Client: The target is RNA polymerase subunit sigma-54 from Cryomorphaceae: MDKTIQPVNFNASQDLLIHVGEIFDKLDKFNDKIVSADIYLKSLRETPTKEKKIEVRLFIPGKDIFIEQQADSFISAAQQAFDRLKVIIIKDKEKQKSY

My starting antibody Fv, numbered sequentially along each chain, is: VH: QVQLQESGPGLVKPSETLSLTCTVSGGSISFSAYDWGWIRQPPGKGLEWIGSIFYSGSTSYNPSLKSRVTISVDTSKNQFSLKMNSMTAADTAVYYCARAGELPLRSGGIKDSGAFDYWGQGTLVTVSS VL: QSALTQPPSVSGAPGQRVAISCTGSSANIGADHFVHWYQQLPRTAPKLLIYGNSDRPSGVPDRFSGSQSGTSASLVITGLQPEDEADYFCQSSDSSLGAGVFGTGTKVTVL

Folding the sequences together gives this model.
């Protein structure tokens, strides 16, 4: 799938962008109809916990899936978002198998 | 349809630990894209989110309560639980369990909005000697 | 403690329109977080009334509508009916707290 990964109002390391990309590339294994993903990385300064936010818009023909997660790190937030998207896209594929 | 039911003691002594369980029926916690949450309401007052858990064990907590709250899930029993340490009179409230997450868009998509669509009936917990 | 402020009470006669404001900040409603609304009848659990700013769950009448602008949101009830007498709460996420926050609550009285 095509994807865009955009840090919002901060400079992300190349290693971070690569790791986030690798996490979401794995979604293709579970659903072959995914067209693209828009991924936004946001740092929530001055929060006491869970300072990193990821927002994901996943494009599948006929529908959009929106998810956001917060965690102590962007990698952890991305993994949590991936786990949710995986459940959603597997269940969507199972519904499409019904007659 | 999905139903949530709180269970646990209605009376807790000061400094002791509250332990509540929410039993889910008509749906599954395991392999679901929902957060399973605890919310409380002191008598005559507003709602306060305590925390939520994803079926994988990943948790989120209200920062003001985090130091004394633990939420856990037992997918084999289709239950999730709240433990709250060091209870005081200020913790007297109705405690609700609720489900949040995926809600259908009118356009046919999915929106993980964080809205709580199913609630338990609530259980009053009184902290008193 | 609540980051979302609502009027303590509003009232109207049957058939009238009432509006309930939910005033937040740049850390919650103003950070493009969704606003949800709950109805709580006396001695019952809250019920989801509006989600995602303006969407209605199945079974909620279209006389309930929600909107969001800037750092505030509004719930409007048209054609007010006696069964609408309840407490109403807004909810959003708060980026500075990393947590969901509920509004202070509004009692709707039907005259």
């Amino acid at each position: 799938m095509d994807k865009t990964i955009q840090p919002v109002n901060f400079n992300a390391s190349q290693d971070l962008l690569i790791h986030v990309g690798e996490i979401f590339d794995k979604l293709d294994k579970f659903n072959d109809k995914i067209v693209s993903a828009d991924i936004y990385l946001k740092s929530l300064r001055e929060t006491p916990t869970k300072e990193k936010k990821i927002e994901v818009r996943l494009f599948i023909p006929g529908k959009d899936i929106f998810i956001e997660q917060q965690a102590d790190s962007f990698i952890s937030a991305a993994q949590q978002a991936f786990d949710r998207l995986k459940v959603i896209i597997i269940k969507d594929k199972e519904k499409q198998k019904s007659y | 349809q999905v139903q949530l039911q709180e269970s646990g003691p209605g009376l807790v002594k000061p400094s002791e630990t509250l332990s509540l369980t929410c039993t889910v029926s008509g749906g599954s916690i395991s392999f679901s894209a929902y957060d399973w949450g605890w919310i409380r309401q002191p008598p005559g007052k507003g709602l306060e989110w305590i925390g939520s858990i994803f079926y994988s064990g990943s948790t989120s907590y209200n920062p003001s309560l985090k130091s004394r709250v633990t939420i856990s899930v037992d997918t084999s029993k289709n239950q999730f639980s709240l433990k709250m340490n060091s209870m005081t009179a200020a913790d007297t409230a109705v405690y609700y369990c609720a489900r949040a997450g995926e809600l259908p868009l009118r356009s046919g998509g999915i929106k993980d909005s964080g809205a709580f669509d199913y609630w338990g009936q609530g259980t009053l917990v009184t902290v008193s000697s | 403690q609540s980051a979302l402020t609502q009027p303590p009470s509003v009232s109207g006669a049957p058939g009238q329109r009432v509006a309930i404001s939910c005033t937040g900040s740049s850390a919650n409603i103003g950070a493009d977080h969704f606003v949800h609304w709950y109805q709580q009848l006396p001695r019952t659990a809250p019920k989801l009334l509006i989600y995602g700013n303006s969407d209605r769950p199945s079974g909620v009448p279209d006389r309930f509508s929600g909107s969001q602008s800037g750092t505030s949101a509004s719930l409007v009830i048209t054609g007010l009916q006696p069964e609408d007498e309840a407490d109403y709460f807004c909810q959003s996420s708060d980026s500075s707290l990393g947590a969901g926050v509920f509004g202070t609550g509004t009692k709707v009285t039907v005259l």

Consultant: Every structure and effect I describe comes from a computational prediction of the interface, not from measurement.

Client: True or false: heavy-chain F54Q strengthens binding.

Consultant: False; predicted binding gets much weaker. Phe54 in CDR-H2 rests against the target's helical Asp83 and Arg84, and with glutamine the antibody cannot be placed reliably. A flexible polar side chain probably cannot replace the ring's broad packing surface.

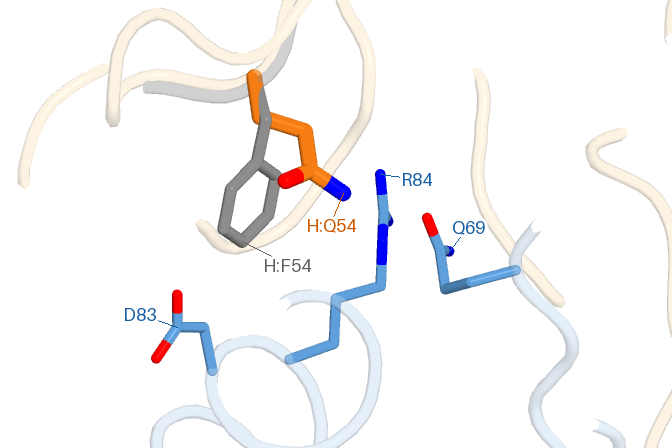
Heavy-chain F54Q laid onto the reference pose, with the old side chain gray, the new one orange, and target Gln69, Asp83 and Arg84 blue. Only one of the repeated predictions is pictured each time, with dashes for its possible hydrogen bonds; a bond that most other predictions lack is treated as absent in the text.

Client: I need a binder at least as good as the reference, my best so far. Does heavy-chain D112Y clear that bar?

Consultant: Yes, it is predicted to surpass it, and becomes the reference. Asp112 in CDR-H3 forms a salt bridge with target Arg84. Tyrosine gives that up, keeps the backbone hydrogen bond to target Phe66 and the contact with Ile67, and reaches Ile65 and Ile88. Heavy-chain Ala33 also gains a backbone hydrogen bond to target Arg84. Covering those hydrophobic isoleucines seems worth more than the charge pair.

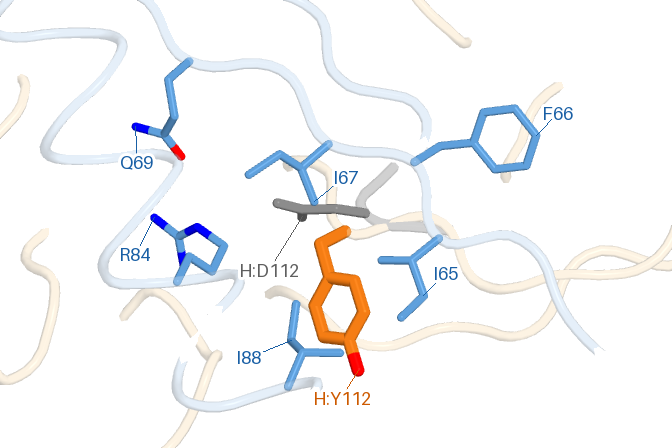
Heavy-chain D112Y with target Ile65, Phe66, Ile67, Arg84 and Ile88.

Client: If I drop heavy-chain A33N from the panel, do I miss a better binder?

Consultant: No, drop it; modelled binding declines. Asparagine at this CDR-H1 position still meets target Val87 and Ile88, but alanine's backbone bond to Arg84 goes, and light-chain Ser95 leaves target Leu44. A larger, polar group may suit this hydrophobic spot poorly.

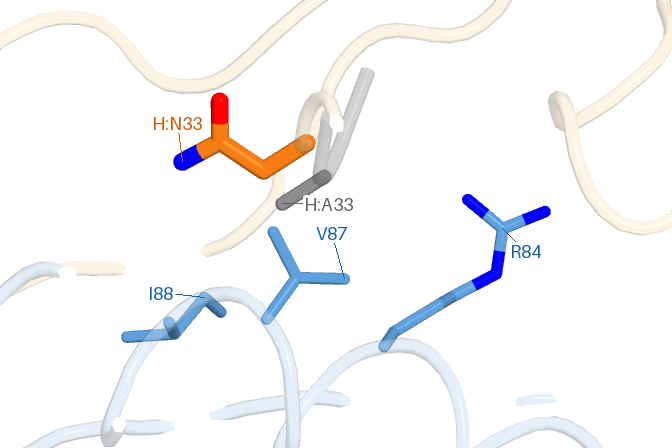
Heavy-chain A33N with target Arg84, Val87 and Ile88.

Client: Tell me if light-chain S96T compromises binding.

Consultant: No, predicted binding is about the same, and the reference stays. Ser96 in CDR-L3 lies against target Thr47, while threonine only brushes the loop from Glu46 to Pro48. Heavy-chain Ala33 also loses contact with target Val87. Neither contact appears decisive here.

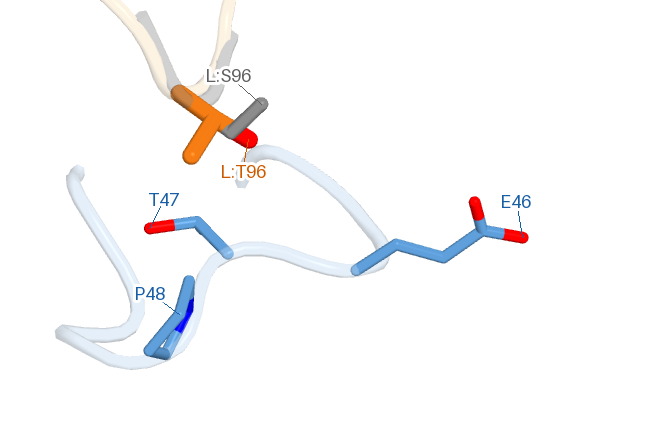
Light-chain S96T with target Glu46, Thr47 and Pro48.

Client: Is heavy-chain K111L expected to enhance or reduce affinity?

Consultant: It is expected to enhance it greatly, so this mutant becomes the reference. Lys111 in CDR-H3 touches target Phe66 and forms a salt bridge with Glu68; leucine keeps only the Phe66 contact. Target Glu68 now makes a backbone hydrogen bond with heavy-chain Tyr112 and a hydrogen bond with heavy-chain Ser113, although heavy-chain Ala33 loses its bond to target Arg84. Leucine plausibly sits better on the aromatic ring, letting the loop pair further along the target strand.

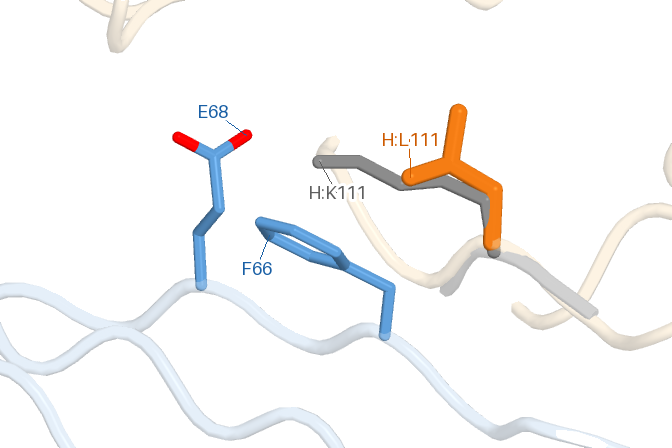
Heavy-chain K111L with target Phe66 and Glu68.

Client: Would ordering heavy-chain F31I give me a better binder?

Consultant: No, a worse one, by prediction. Phe31 in CDR-H1 spans target Val87, Ile90 and Lys91, with a backbone hydrogen bond to Lys91. Isoleucine merely grazes Val87, probably lacking the reach to cover that helix. Heavy-chain Glu102 gains a salt bridge to target Lys91, but heavy-chain Ser113 loses its bond to target Glu68.

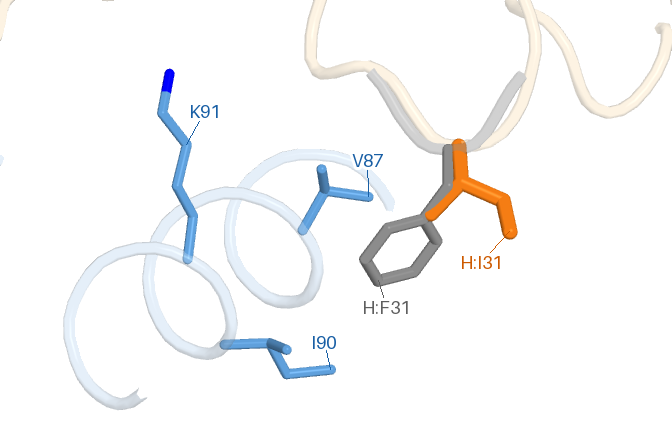
Heavy-chain F31I with target Val87, Ile90 and Lys91.

Client: True or false: heavy-chain A33T strengthens binding.

Consultant: False; computed binding is far weaker. Threonine touches target Val87 and Ile88 just as alanine does, so the contacts don't explain the drop. Together with asparagine, it suggests a site that prefers something small and nonpolar.

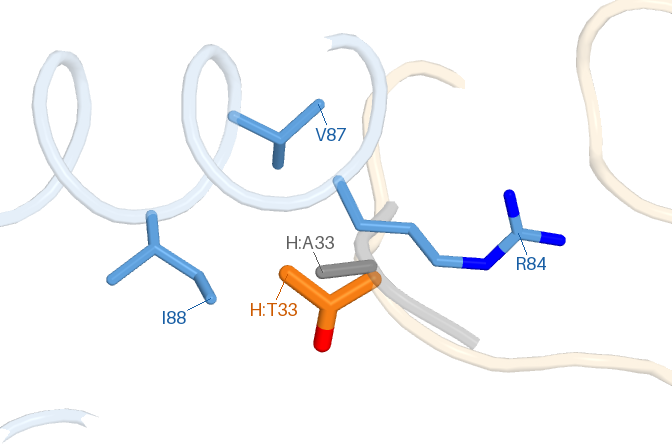
Heavy-chain A33T with target Arg84, Val87 and Ile88.

Client: Is heavy-chain I110L at least as good as the reference?

Consultant: Yes, it roughly matches it in the prediction, but isn't carried forward. Both CDR-H3 residues lie against target Lys63 and Ile65 and pair with the backbone of Asp64 and Phe66. Heavy-chain Glu102 adds a contact with target Ile88. Backbone pairing presumably tolerates such similar side chains.

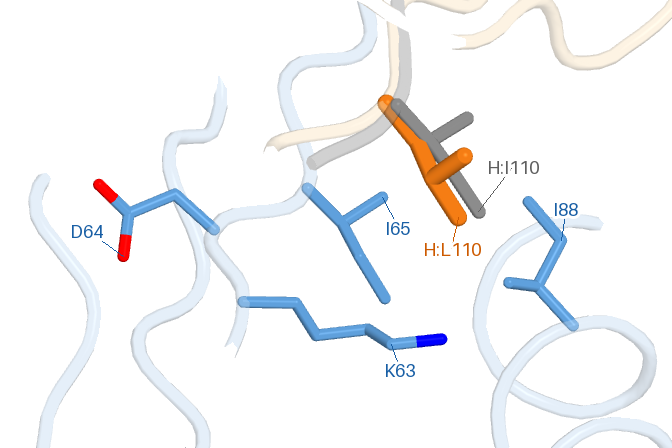
Heavy-chain I110L with target Lys63, Asp64, Ile65 and Ile88.

Client: Would skipping heavy-chain Y112D mean missing a better binder?

Consultant: No, skip it; predicted binding falls sharply. Tyr112 pairs with the backbone of target Phe66 and Glu68 and leans on Ile67 and Arg84. Aspartate holds no stable contact, and the antibody sits differently. Its original salt bridge doesn't return, suggesting that a residue's role depends on its neighbours.

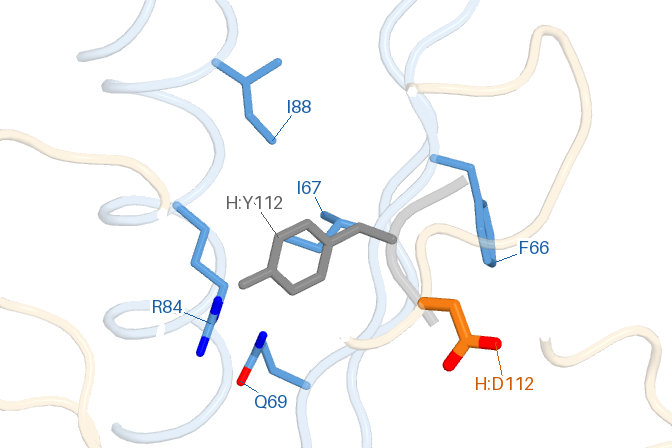
Heavy-chain Y112D with target Phe66, Ile67, Arg84 and Ile88.

Client: Tell me if heavy-chain S113K compromises binding.

Consultant: Yes, severely, as modelled. Ser113 in CDR-H3 hydrogen-bonds to target Glu68. Lysine instead bonds to target Gln69 and lies against Ile67 and Arg84, bringing positive charges together. Heavy-chain Tyr112 trades its Arg84 contact and Glu68 backbone bond for target Ile65 and Ile88. Bulk and repulsion likely disturb the strand pairing.

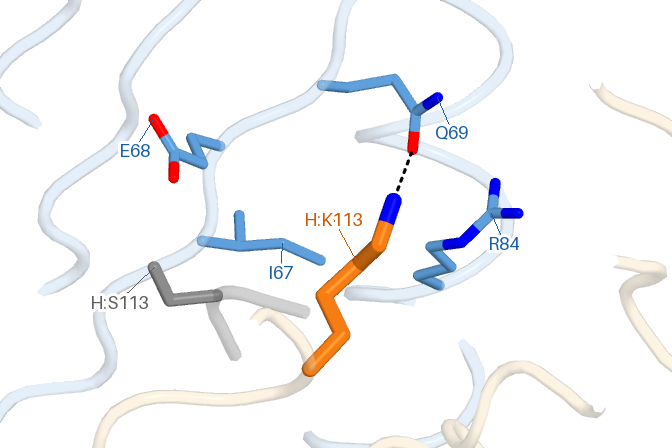
Heavy-chain S113K with target Ile67, Glu68, Gln69 and Arg84.

Client: Should I expect heavy-chain D35T to raise or lower affinity?

Consultant: Expect a large reduction. Asp35 in CDR-H1 forms a salt bridge with target Arg84, which neutral threonine scarcely reaches. Heavy-chain Tyr112 also leaves that arginine for target Ile65 and Ile88. The negative charge seems to anchor Arg84 in the interface.

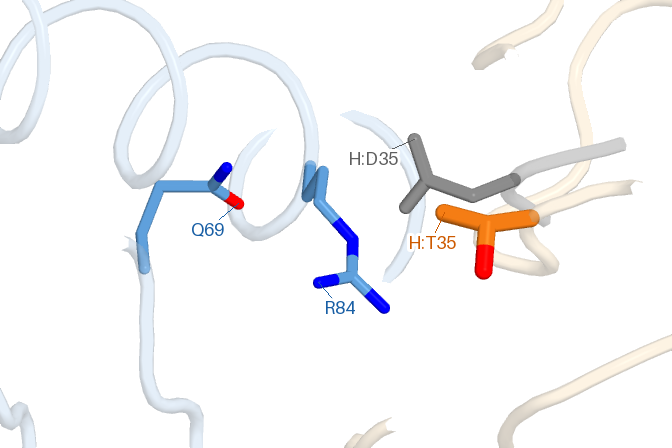
Heavy-chain D35T with target Gln69 and Arg84.

Client: Would I get a better binder by ordering heavy-chain L111Q?

Consultant: No, a much worse one is predicted. Glutamine hardly meets target Phe66, where leucine packs. Heavy-chain Tyr112 and Ser113 lose their hydrogen bonds to target Glu68, and Tyr112 moves from target Arg84 to Ile65 and Ile88. Heavy-chain Ala33 regains its bond to that arginine, but hydrophobic packing at 111 appears to matter more.

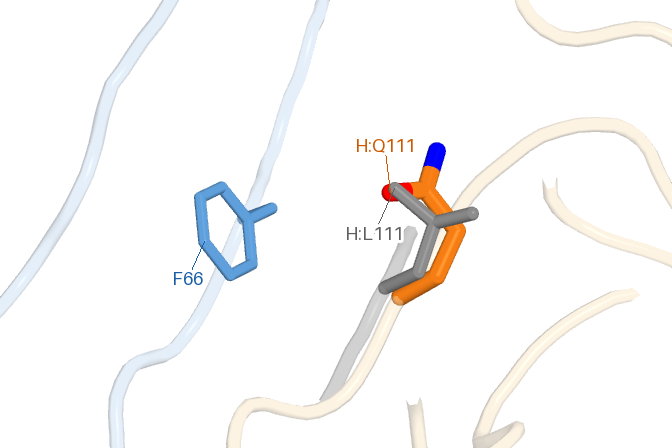
Heavy-chain L111Q with target Phe66.

Client: True or false: heavy-chain Y112I strengthens binding.

Consultant: False; modelled binding weakens. Isoleucine retains tyrosine's contacts with target Phe66, Ile67 and Arg84 and adds Ile88. However, it and heavy-chain Ser113 lack the hydrogen bonds to target Glu68, which light-chain Phe34 now touches. Hydrophobicity alone apparently doesn't replace tyrosine.

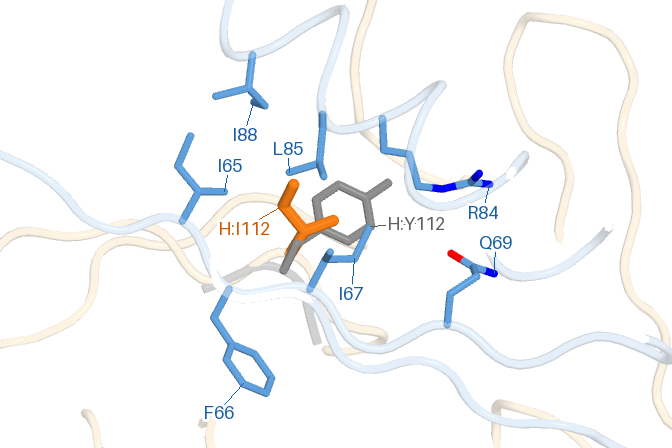
Heavy-chain Y112I with target Phe66, Ile67, Arg84 and Ile88.

Client: Does heavy-chain D35W at least match the reference?

Consultant: No, it is predicted to fall far short. Tryptophan cannot form aspartate's salt bridge with target Arg84, and no dependable binding arrangement emerges. As with threonine, the missing charge is a likely cause, perhaps compounded by bulk.

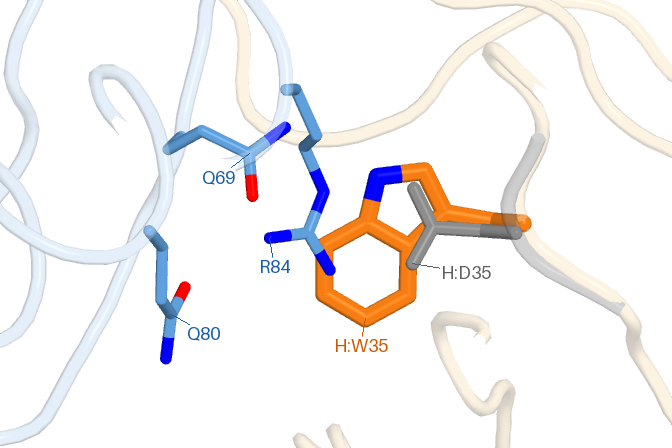
Heavy-chain D35W laid onto the reference pose, with target Gln69, Gln80 and Arg84.

Client: If I leave out heavy-chain S113T, do I miss an improvement?

Consultant: No, leave it out; computed binding declines. Threonine keeps a hydroxyl, yet only skims target Glu68 where serine hydrogen-bonds. Heavy-chain Tyr112 gains target Ile88 but loses its backbone bond to Glu68. Even an extra methyl group may crowd this position.

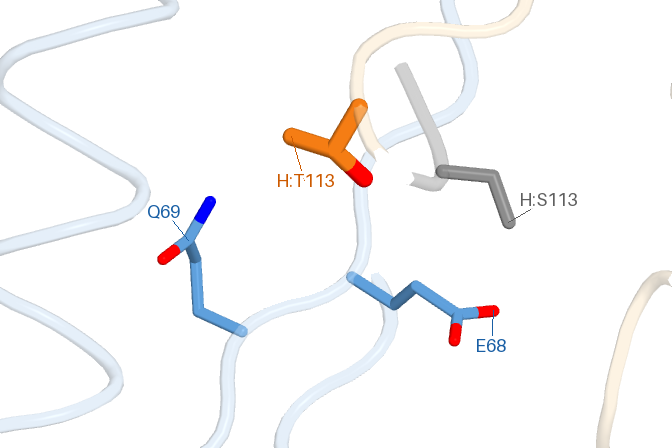
Heavy-chain S113T with target Glu68 and Gln69.

Client: Tell me if heavy-chain L111R compromises binding.

Consultant: Yes, predicted binding suffers badly. Arginine still contacts target Phe66, but the antibody shifts. Heavy-chain Tyr112 and Ser113 lose their bonds to target Glu68, and Tyr112 exchanges target Arg84 for Ile88. Touching Phe66 seems insufficient when the side chain is charged.

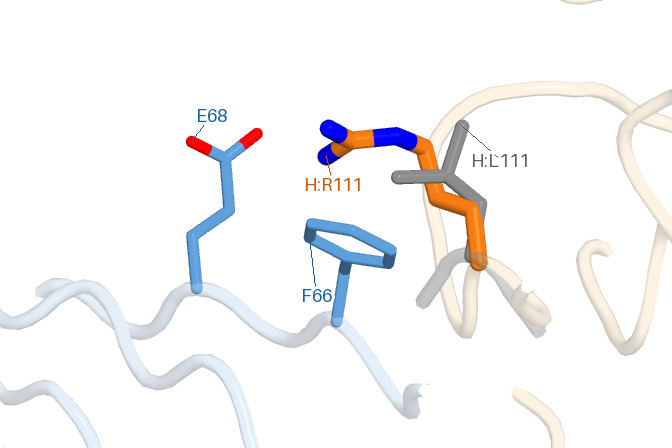
Heavy-chain L111R with target Phe66 and Glu68.

Client: Is heavy-chain L111D expected to be affinity-enhancing or affinity-reducing?

Consultant: It is expected to be strongly reducing. Aspartate loses most of leucine's contact with target Phe66, the antibody shifts, and heavy-chain Tyr112 loses its backbone bond to target Glu68 and its packing against Arg84. New contacts, including a salt bridge from heavy-chain Lys66 to target Glu51, don't compensate. Either charge appears unwelcome beside that ring.

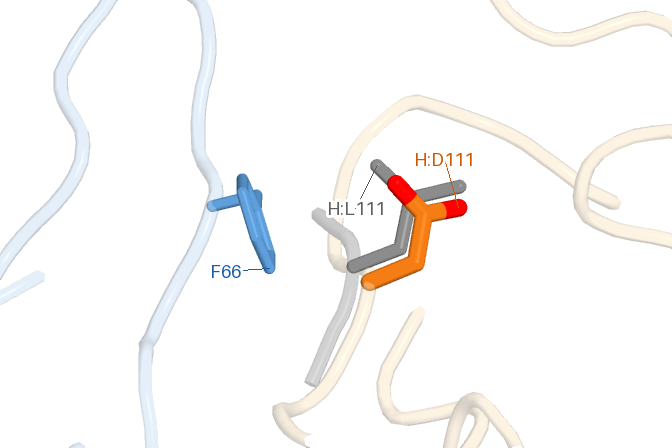
Heavy-chain L111D with target Phe66.

Client: Would ordering heavy-chain Y112L give me a better binder?

Consultant: No, the prediction is a worse one. Leucine keeps the backbone bond to target Phe66 and touches Ile67 and Ile88, but lacks tyrosine's Glu68 bond and Arg84 contact. Heavy-chain Tyr55 also leaves target Val87. Like isoleucine, it may lack the flat shape that positions the loop.

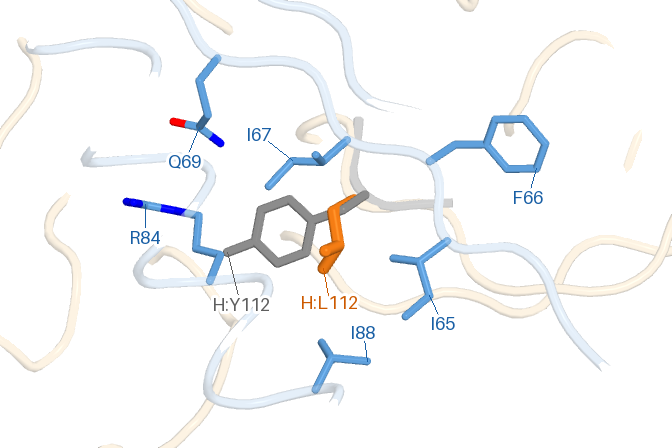
Heavy-chain Y112L with target Phe66, Ile67, Arg84 and Ile88.

Client: Which design is best overall?

Consultant: Heavy-chain K111L/D112Y, with a confidently modelled interface and far better predicted binding than the start: VH: QVQLQESGPGLVKPSETLSLTCTVSGGSISFSAYDWGWIRQPPGKGLEWIGSIFYSGSTSYNPSLKSRVTISVDTSKNQFSLKMNSMTAADTAVYYCARAGELPLRSGGILYSGAFDYWGQGTLVTVSS VL: QSALTQPPSVSGAPGQRVAISCTGSSANIGADHFVHWYQQLPRTAPKLLIYGNSDRPSGVPDRFSGSQSGTSASLVITGLQPEDEADYFCQSSDSSLGAGVFGTGTKVTVL

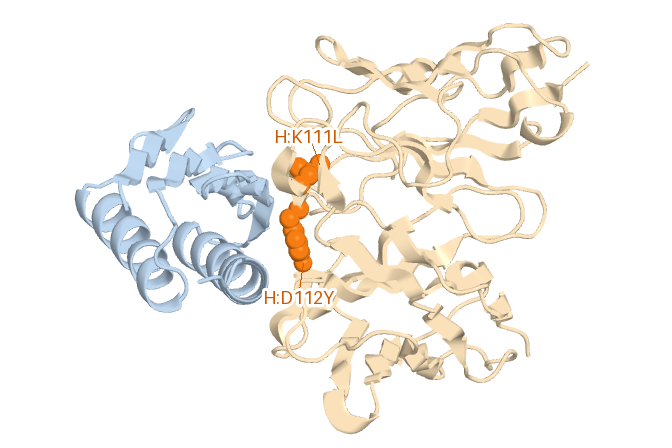
The final complex, with the target pale blue, the binder pale orange and the heavy-chain K111L/D112Y side chains as orange spheres.

Client: What does this target want from a binder?

Consultant: The predictions favor a CDR-H3 whose backbone pairs with the target strand from Asp64 to Glu68. On the heavy chain, that means isoleucine or leucine at 110, hydrophobic leucine at 111 against target Phe66, tyrosine at 112 against target Ile67 and Arg84, and a small serine at 113 bonding to target Glu68.

Along the target helix, they favor heavy-chain aromatic rings at 31 and 54, a small alanine at 33, and aspartate at 35 to pair with target Arg84. Light-chain Asp32, His33, Phe34 and Ser95 add contacts, though their preferences are untested, and light-chain 96 accepts serine or threonine.

They disfavor heavy-chain substitutions that put polar or charged groups at 111, enlarge 33 or 113, remove the charge at 35, or take the rings from 31, 54 or 112. Salt bridges are best judged individually: the one at 35 appears important, while those originally at 111 and 112 are better traded for hydrophobic packing and longer backbone pairing.